# Fitting an antibody to a phenylalanine loop of DNA primase

A phenylalanine, set in a short loop between two cysteines, was the landmark of this site on DNA primase from Gammaproteobacteria. The binder was an antibody Fv. Nothing was assayed: all structures and effects on binding were predicted by a model.

Target sequence: MAGRIPRVFINDLLARTDIVDLIDARVKLKKQGKNFHACCPFHNEKTPSFTVNGEKQFYHCFGCGAHGNAIDFLMNYDKLEFVETVEELAAMHNLEVPFKQAAAPARSSAIRGKRFIS

Starting antibody: VH: QVQLQQSGAEVMKPGASVKISCKGTGYTDTSLAIEWVKQRPGHGLERIGEIVPLIDASNYNEKFRGKATFTADKSSKTAYMQLSSLTSEDSAVYYCARGYGKLPRMIYWGQGTSVTVSS VL: DVLMTQTPLSLPVSLGDQASISCRSSQSLFDSRRGNQLEWYLQKPGQSPKLLIYKASNRLSGVPDRFSGSGSGTDFTLKISRVEAEDLGVYYCFQSLTKHKTFGGGTKLEIK

Structure prediction before any mutation:
Amino acid sequence: MAGRIPRVFINDLLARTDIVDLIDARVKLKKQGKNFHACCPFHNEKTPSFTVNGEKQFYHCFGCGAHGNAIDFLMNYDKLEFVETVEELAAMHNLEVPFKQAAAPARSSAIRGKRFIS
Amino acid sequence: QVQLQQSGAEVMKPGASVKISCKGTGYTDTSLAIEWVKQRPGHGLERIGEIVPLIDASNYNEKFRGKATFTADKSSKTAYMQLSSLTSEDSAVYYCARGYGKLPRMIYWGQGTSVTVSS
Amino acid sequence: DVLMTQTPLSLPVSLGDQASISCRSSQSLFDSRRGNQLEWYLQKPGQSPKLLIYKASNRLSGVPDRFSGSGSGTDFTLKISRVEAEDLGVYYCFQSLTKHKTFGGGTKLEIK
């Protein structure tokens, strides 16, 4: 199912999304230098080990090893599957997810190449 | 094949600094941490800390805060550890290690770098 | 910091014997999301350490099935059902639960 979404669309969604804002809305971040920090939302701790980098748009927890981009964060935090996450993120940007056509042989139906699906 | 190649042995004077390199090949993902481990002669393993090269973020075990400093060059897949204000307690073999995918963080190990601090 | 205590310090054996190595932690290593954050490493003479067991009981691909890990929480055991010459060396447990990850003191498996 994940392979049916064009990679260029996924990259465009990530480019439109600020992971710092996305995470800060759910887990309050404190800026320290070029990075942002918090106690990790994915395991129990009292000392901050969760790091978010705005330039690279990536998070990493030194406690539990959780890491990734904005899509990874939403999948883990909201407990969503990949396609659900992409759809939710696309909706935030008023976009429809353009699913690829099936790889099956061409059919009589109007297949219009690699178009986006509403 | 993932491989970690460390720089050669160093003989240093007390008070000096040394920089050890760990060059990785056989992977493209710089989002995984590089771990650093110390082993003094006749002693066990001690974990120093880790660096995530992608975001240039490091974590140090408290004993090594102020002693070790990690840096990384993502383009060359090389991690570095600098040890400052060397004493005889810093004479050891130093290892770097890396994970793979979702497997544990110390699956691939460098060959070790011997540092000897002598007057 | 989580203290990791291994026993025994030295374990002399004859080839073919069963060996059993204990590791205790100062706090539970169980995480509800990640399981028991306990690993076992072997360092053979003159070599870098290598991973044997992760999450207390999972053998890494290529590790012989004579190695088995068990335990949970604070009490863990590594067993070798039939010691072979290539099994000799120093065994370390390692906790990866906290950001200040730590090794145990090591157990040297050696010929009696």
């Amino acid at each position: 199912m994940a392979g049916r979404i064009p990679r260029v669309f996924i990259n465009d969604l990530l480019a439109r999304t600020d992971i710092v804002d996305l995470i800060d809305a759910r887990v309050k971040l404190k800026k320290q230098g070029k990075n942002f920090h918090a106690c990790c939302p994915f395991h129990n701790e009292k000392t901050p080990s969760f790091t978010v980098n705005g330039e690279k748009q990536f998070y990493h927890c030194f406690g539990c090893g959780a890491h990734g981009n904005a899509i990874d964060f939403l999948m883990n935090y909201d407990k969503l599957e990949f396609v659900e996450t992409v759809e939710e993120l696309a909706a935030m940007h008023n976009l429809e997810v353009p699913f690829k056509q099936a790889a099956a042989p061409a059919r009589s139906s109007a297949i219009r190449g690699k178009r986006f699906i509403s | 094949q993932v491989q970690l190649q460390q720089s050669g042995a160093e003989v240093m004077k007390p008070g000096a600094s040394v920089k050890i390199s760990c060059k990785g090949t056989g992977y493209t993902d710089t989002s995984l941490a590089i771990e650093w481990v110390k082993q003094r002669p006749g002693h066990g393993l001690e974990r120093i800390g880790e660096i995530v090269p992608l975001i240039d973020a490091s974590n140090y075990n408290e004993k090594f805060r102020g002693k070790a400093t990690f840096t990384a060059d993502k383009s060359s897949k090389t991690a570095y550890m600098q040890l400052s204000s060397l004493t005889s307690e810093d004479s050891a073999v130093y290892y770097c290690a890396r994970g793979y995918g979702k497997l544990p963080r110390m699956i691939y190990w460098g060959q070790g770098t011997s540092v000897t601090v002598s007057s | 910091d989580v203290l990791m205590t291994q026993t025994p310090l030295s374990l002399p054996v004859s080839l073919g014997d069963q060996a059993s190595i204990s590791c205790r932690s100062s706090q539970s290593l169980f995480d509800s999301r990640r399981g028991n954050q306990l690993e076992w490493y072997l360092q053979k003479p003159g070599q870098s350490p290598k991973l044997l067991i992760y999450k207390a009981s999972n053998r890494l691909s290529g590790v012989p099935d004579r190695f088995s890990g068990s335990g949970s929480g604070t009490d863990f055991t590594l067993k070798i059902s039939r010691v072979e010459a290539e099994d000799l060396g120093v065994y370390y447990c390692f906790q990866s639960l906290t950001k200040h990850k730590t090794f145990g003191g090591g157990t040297k498996l050696e010929i009696k």

Numbering ran sequentially along each chain, following no antibody scheme. At the start, target Phe62 lay against heavy-chain Glu50, Val52, Ala57 and Asn59 in CDR-H2 and light-chain Lys99 in CDR-L3. Each step altered the best design so far, the incumbent, and was judged against it.

## Step 1: heavy-chain valine 52 to threonine and leucine 54 to isoleucine; light-chain threonine 98 to serine

Heavy-chain Val52 contacted target His60 and Phe62, heavy-chain Leu54 met target Phe58, and light-chain Thr98 grazed target Gly63. For binding, these changes were predicted to be detrimental, and they were dropped.

The new threonine hydrogen-bonded to target His60 but left Phe62, while the isoleucine and serine kept their predecessors' contacts. Lost aromatic packing may have outweighed the new bond, though no change was tested alone.

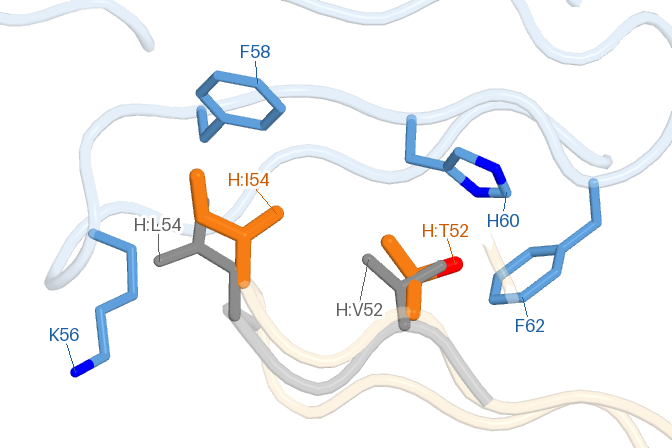
Heavy-chain valine 52 to threonine and leucine 54 to isoleucine, old side chains gray and new orange, with target Lys56, Phe58, His60 and Phe62 blue. Dashes in these pictures mark polar contacts in a single prediction; a bond that most other predictions lack is treated as absent in the text.

## Step 2: heavy-chain serine 31 to glycine; light-chain lysine 99 to glutamate

The serine, in CDR-H1, rested against target Phe58; the lysine contacted target Ser49 and Phe62 and hydrogen-bonded to the Pro48 backbone. The variant behaved as an improved binder in the model and became the incumbent.

Glycine only brushed the target, but neighboring heavy-chain Leu32 gained contact with target His67. Glutamate retained only target Phe62. Removing positive charge near a lysine-rich target surface may have helped.

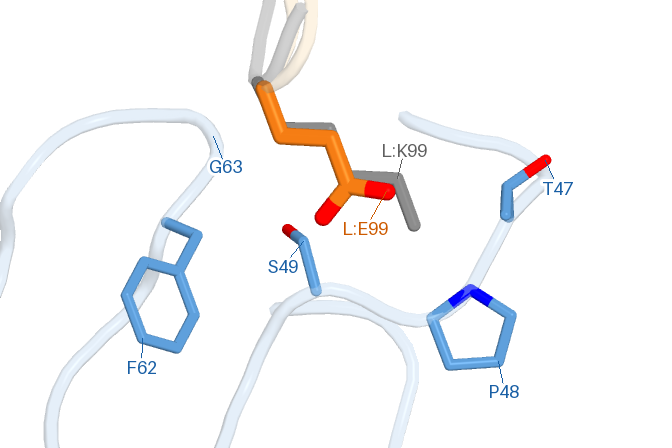
Light-chain lysine 99 to glutamate, with target Pro48, Ser49 and Phe62.

## Step 3: heavy-chain glutamate 50 to lysine

The glutamate lay against target Phe62. The variant was predicted to associate less readily than the incumbent and was set aside.

Lysine touched the same ring, so the contacts did not explain the loss. The charge reversal was a possible cause.

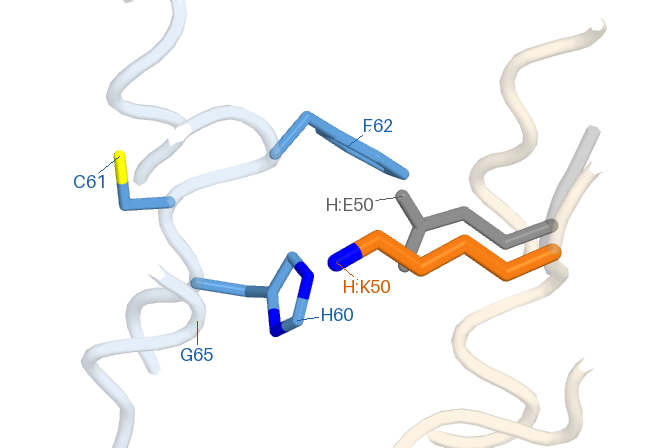
Heavy-chain glutamate 50 to lysine, with target His60, Cys61 and Phe62.

## Step 4: light-chain aspartate 31 to arginine

This CDR-L1 aspartate hydrogen-bonded to the backbone of target Asn44. Predicted binding decreased, so aspartate stayed.

Arginine found no stable partner, and two adjacent hydrogen bonds disappeared: light-chain Ser32 to target Asn44, and light-chain Arg33 to the target Pro41 backbone. The short acidic side chain probably helped position its loop.

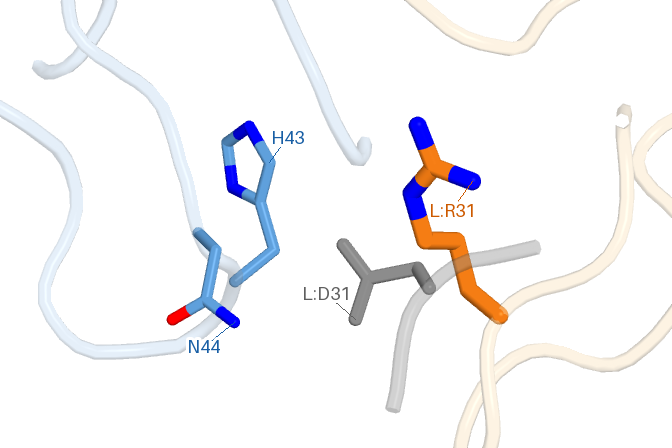
Light-chain aspartate 31 to arginine, with target His43 and Asn44.

## Step 5: heavy-chain leucine 54 to proline and isoleucine 55 to valine; light-chain glutamate 99 to arginine

The leucine touched target Phe58, the isoleucine target Asn53, Lys56 and Phe58, and the glutamate target Phe62. The modelled interaction suffered greatly, and the incumbent stood.

The antibody could not be placed reliably, leaving its contacts unknown. Proline may have distorted CDR-H2, but the shorter valine or added positive charge could also have contributed.

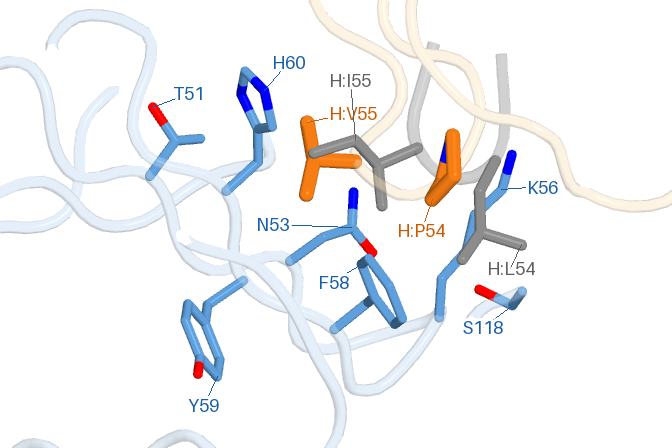
Heavy-chain leucine 54 to proline and isoleucine 55 to valine, with target Asn53, Lys56 and Phe58.

## Step 6: light-chain leucine 97 to glycine

This CDR-L3 leucine only skimmed target His43 and Gly63. As far as predicted binding went, the change was detrimental, and it was discarded.

Glycine still grazed target Gly63, and the contacts offered no clear explanation. Its flexibility may have loosened the loop.

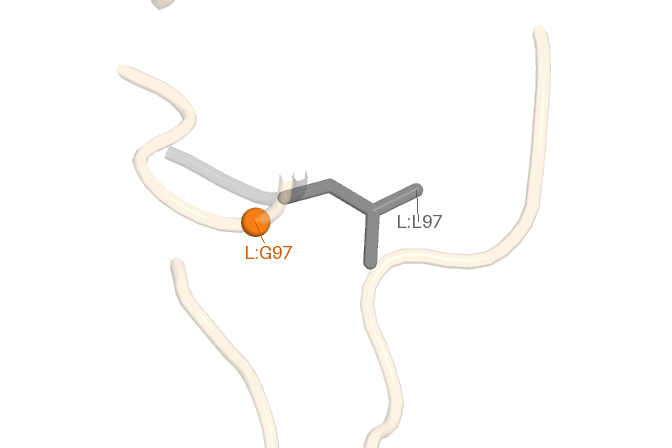
Light-chain leucine 97 to glycine, with no target residue near enough to draw.

## Step 7: heavy-chain glycine 31 to serine; light-chain threonine 98 to asparagine

The glycine brushed target Phe58, His60 and His67, and the CDR-L3 threonine brushed target Gly63. The variant was modelled as a binder roughly equivalent to the incumbent, which remained.

Serine regained its packing against target Phe58, while asparagine stayed peripheral. The tolerated reversal suggested, without proving, that the gain in step 2 came mainly from light-chain position 99.

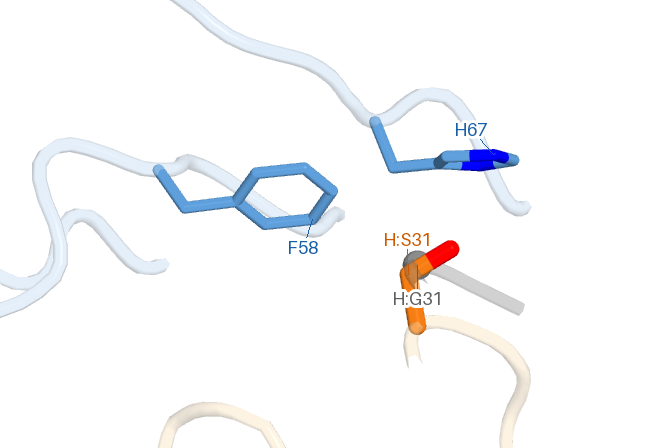
Heavy-chain glycine 31 to serine, with target Phe58 and His67.

## Step 8: heavy-chain leucine 32 to tryptophan

This CDR-H1 leucine leaned on target His67. The variant was expected to associate about as readily as the incumbent and was not adopted.

Tryptophan met the same histidine, so its larger ring apparently fitted without adding much.

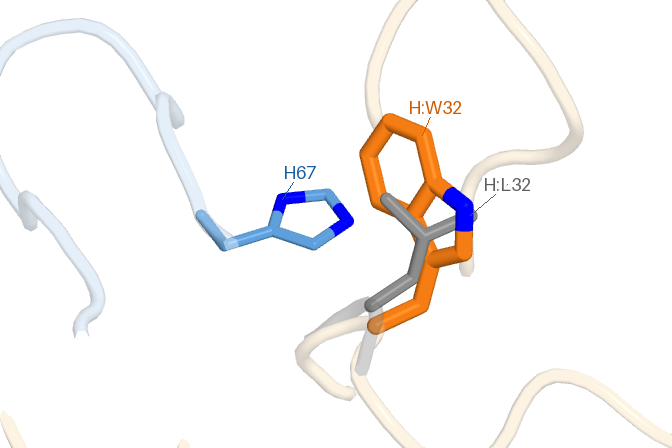
Heavy-chain leucine 32 to tryptophan, with target His67.

## Step 9: light-chain aspartate 31 to tyrosine

The incumbent's aspartate still bonded to the target Asn44 backbone. Computed binding fell sharply, and the change was rejected.

Tyrosine preserved that bond and packed against target His43 and Asn44, but light-chain Ser32 lost its hydrogen bond, as with arginine. Both results suggested that this position needed small size, negative charge or both.

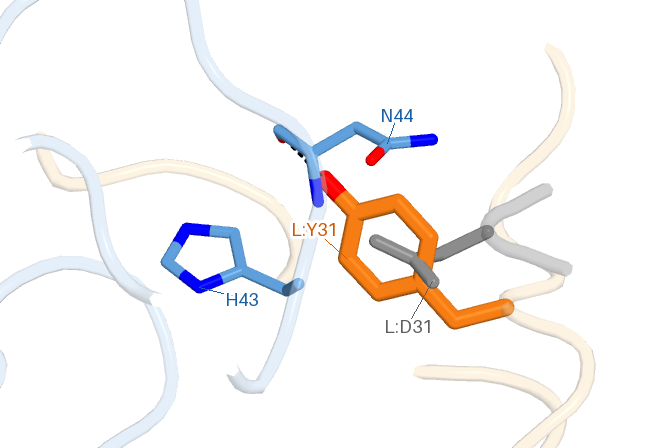
Light-chain aspartate 31 to tyrosine, with target His43 and Asn44.

## Step 10: light-chain arginine 34 to alanine

This CDR-L1 arginine lay across target His43 and Cys64. The predicted interaction benefited, and alanine entered the incumbent.

Alanine itself made only glancing contacts, but light-chain Asp31 now packed against target His43, and light-chain Arg33 against target Phe42. Removing a long, charged side chain probably let its neighbors settle closer.

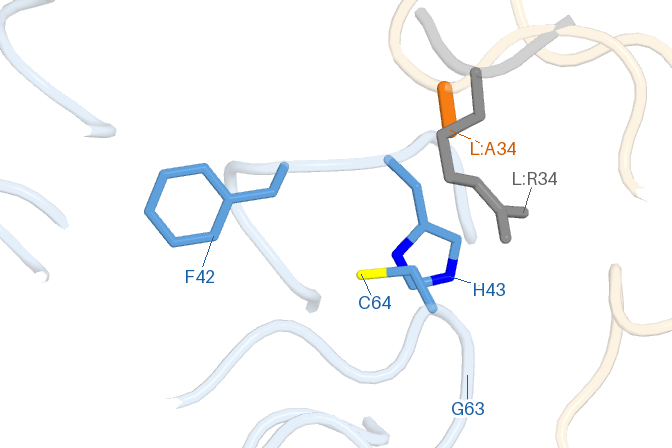
Light-chain arginine 34 to alanine, with target Phe42, His43 and Cys64.

## Step 11: light-chain serine 96 to tyrosine

This CDR-L3 serine scarcely reached target Gly63. The change was detrimental to modelled binding, so serine was retained.

Tyrosine gained no contacts, and heavy-chain Pro104 lost its packing against target Gly65. The bulky ring may have displaced CDR-H3.

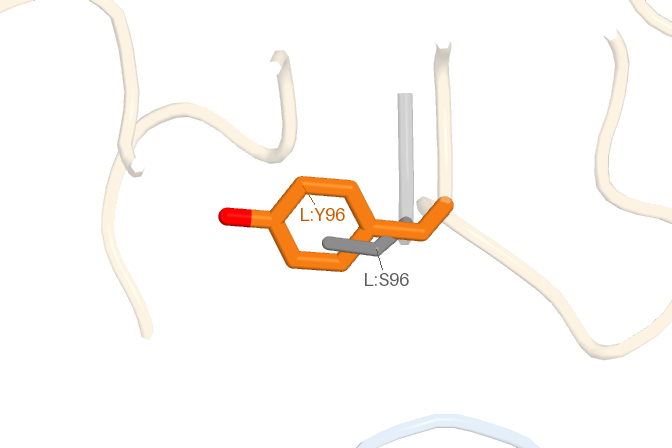
Light-chain serine 96 to tyrosine, with no target residue within drawing range.

## Step 12: heavy-chain arginine 105 to leucine; light-chain leucine 97 to valine and glutamate 99 to leucine

The CDR-H3 arginine grazed target Cys64, light-chain Leu97 skimmed target His43 and Gly63, and the glutamate contacted target Phe62. The variant was predicted to be an improved binder, and all three changes were carried forward.

Heavy-chain Leu105 and light-chain Val97 made no lasting target contact, whereas light-chain Leu99 packed against target Ser49 and Phe62. A nonpolar partner for the ring was a plausible benefit, although its contribution was not isolated.

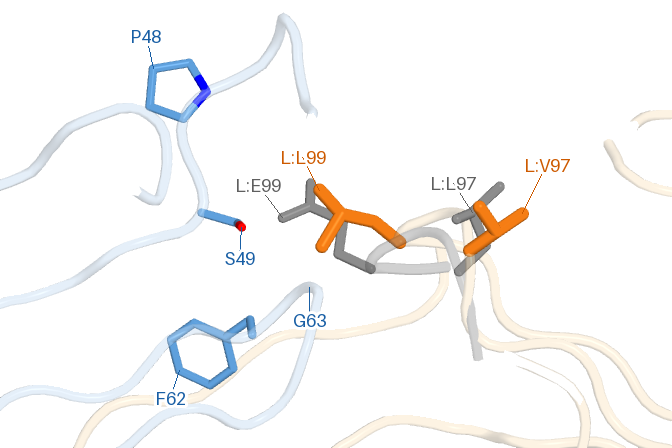
Light-chain glutamate 99 to leucine and leucine 97 to valine, with target Ser49, Phe62 and Gly63.

## Step 13: heavy-chain isoleucine 55 to phenylalanine; light-chain leucine 99 to phenylalanine

The isoleucine contacted target Asn53, Lys56 and Phe58, and the leucine target Ser49 and Phe62. The variant was predicted to associate far less readily, and neither change was kept.

Light-chain Phe99 retained the leucine's partners. Heavy-chain Phe55 left target Lys56 and spread onto Thr51, Tyr59 and His60, while heavy-chain Asp56 lost its salt bridge to target Lys34. Added bulk may have pulled that pair apart.

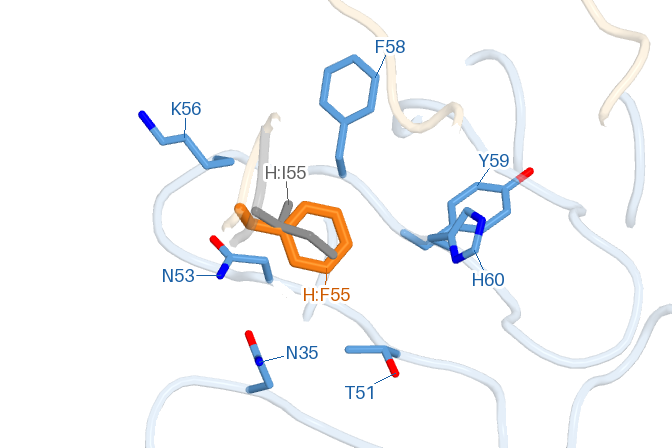
Heavy-chain isoleucine 55 to phenylalanine, with target Thr51, Asn53, Phe58, Tyr59 and His60.

## Step 14: heavy-chain glycine 101 to leucine; light-chain alanine 34 to tryptophan

The CDR-H3 glycine lightly touched target His67, and the alanine target Phe42 and His43. Predicted binding decreased, leaving the incumbent in place.

Leucine remained marginal. Tryptophan packed against target Phe42 and Cys64 and bonded to the Phe42 backbone, but light-chain Asp31 lost its hydrogen bonds to target Asn44. Crowding in CDR-L1 would fit step 10, though the heavy-chain change may also have mattered.

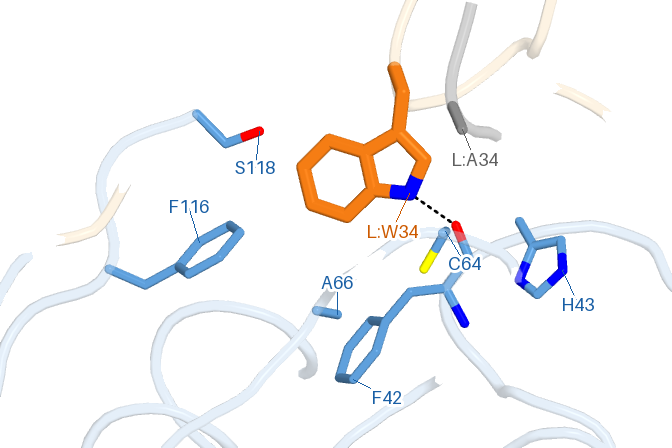
Light-chain alanine 34 to tryptophan, with target Phe42, His43 and Cys64.

## Step 15: heavy-chain leucine 54 to glutamate and alanine 57 to tryptophan

The leucine rested on target Lys56 and Phe58, and the alanine on target Phe62. The computed interaction suffered severely, and both changes were dropped.

No dependable binding geometry emerged. Charge against one aromatic ring, or excess bulk against the other, might have been responsible.

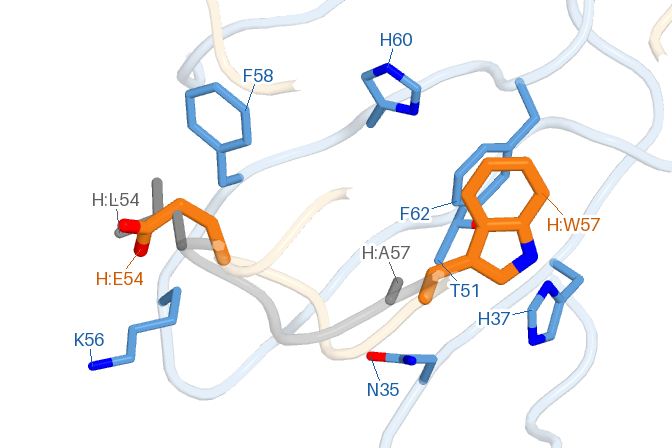
Heavy-chain leucine 54 to glutamate and alanine 57 to tryptophan, overlaid on the incumbent's pose, with target Lys56, Phe58 and Phe62.

## The resulting antibody

The best design overall came from step 12: VH: QVQLQQSGAEVMKPGASVKISCKGTGYTDTGLAIEWVKQRPGHGLERIGEIVPLIDASNYNEKFRGKATFTADKSSKTAYMQLSSLTSEDSAVYYCARGYGKLPLMIYWGQGTSVTVSS VL: DVLMTQTPLSLPVSLGDQASISCRSSQSLFDSRAGNQLEWYLQKPGQSPKLLIYKASNRLSGVPDRFSGSGSGTDFTLKISRVEAEDLGVYYCFQSVTLHKTFGGGTKLEIK

It carried heavy-chain Gly31 and Leu105 with light-chain Ala34, Val97 and Leu99. Its predicted binding was far better than at the start, and its interface was modelled with confidence.

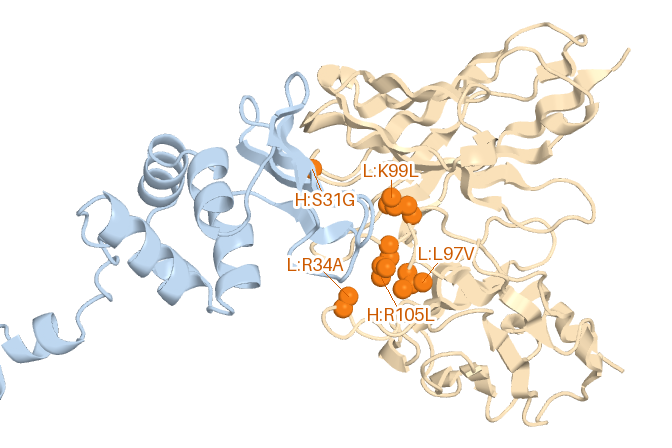
The final complex, target pale blue and antibody pale orange, with side chains differing from the start as orange spheres.

## What the target wanted from a binder

The predictions favored modest nonpolar side chains around the target's rings: heavy-chain Val52 and Ala57 with light-chain Leu99 at target Phe62, and heavy-chain Leu54 and Ile55 at target Phe58. Heavy-chain Glu50 and Asn59 also lined target Phe62.

Polar contacts framed this core. Heavy-chain Asp56 and Lys102 formed salt bridges with target Lys34 and Asp72, respectively. Light-chain Asp31, Ser32 and Arg33 hydrogen-bonded to the target loop from Cys40 to Asn44, with a small residue preferred at light-chain position 34.

The predictions disfavored lysine at heavy-chain position 50, bulky replacements for light-chain Asp31 or Ser96, and glycine at light-chain position 97. Combined changes also argued, less directly, against proline, added charge or large aromatics among the nonpolar CDR-H2 residues. Extra contacts did not pay when neighboring polar bonds were lost.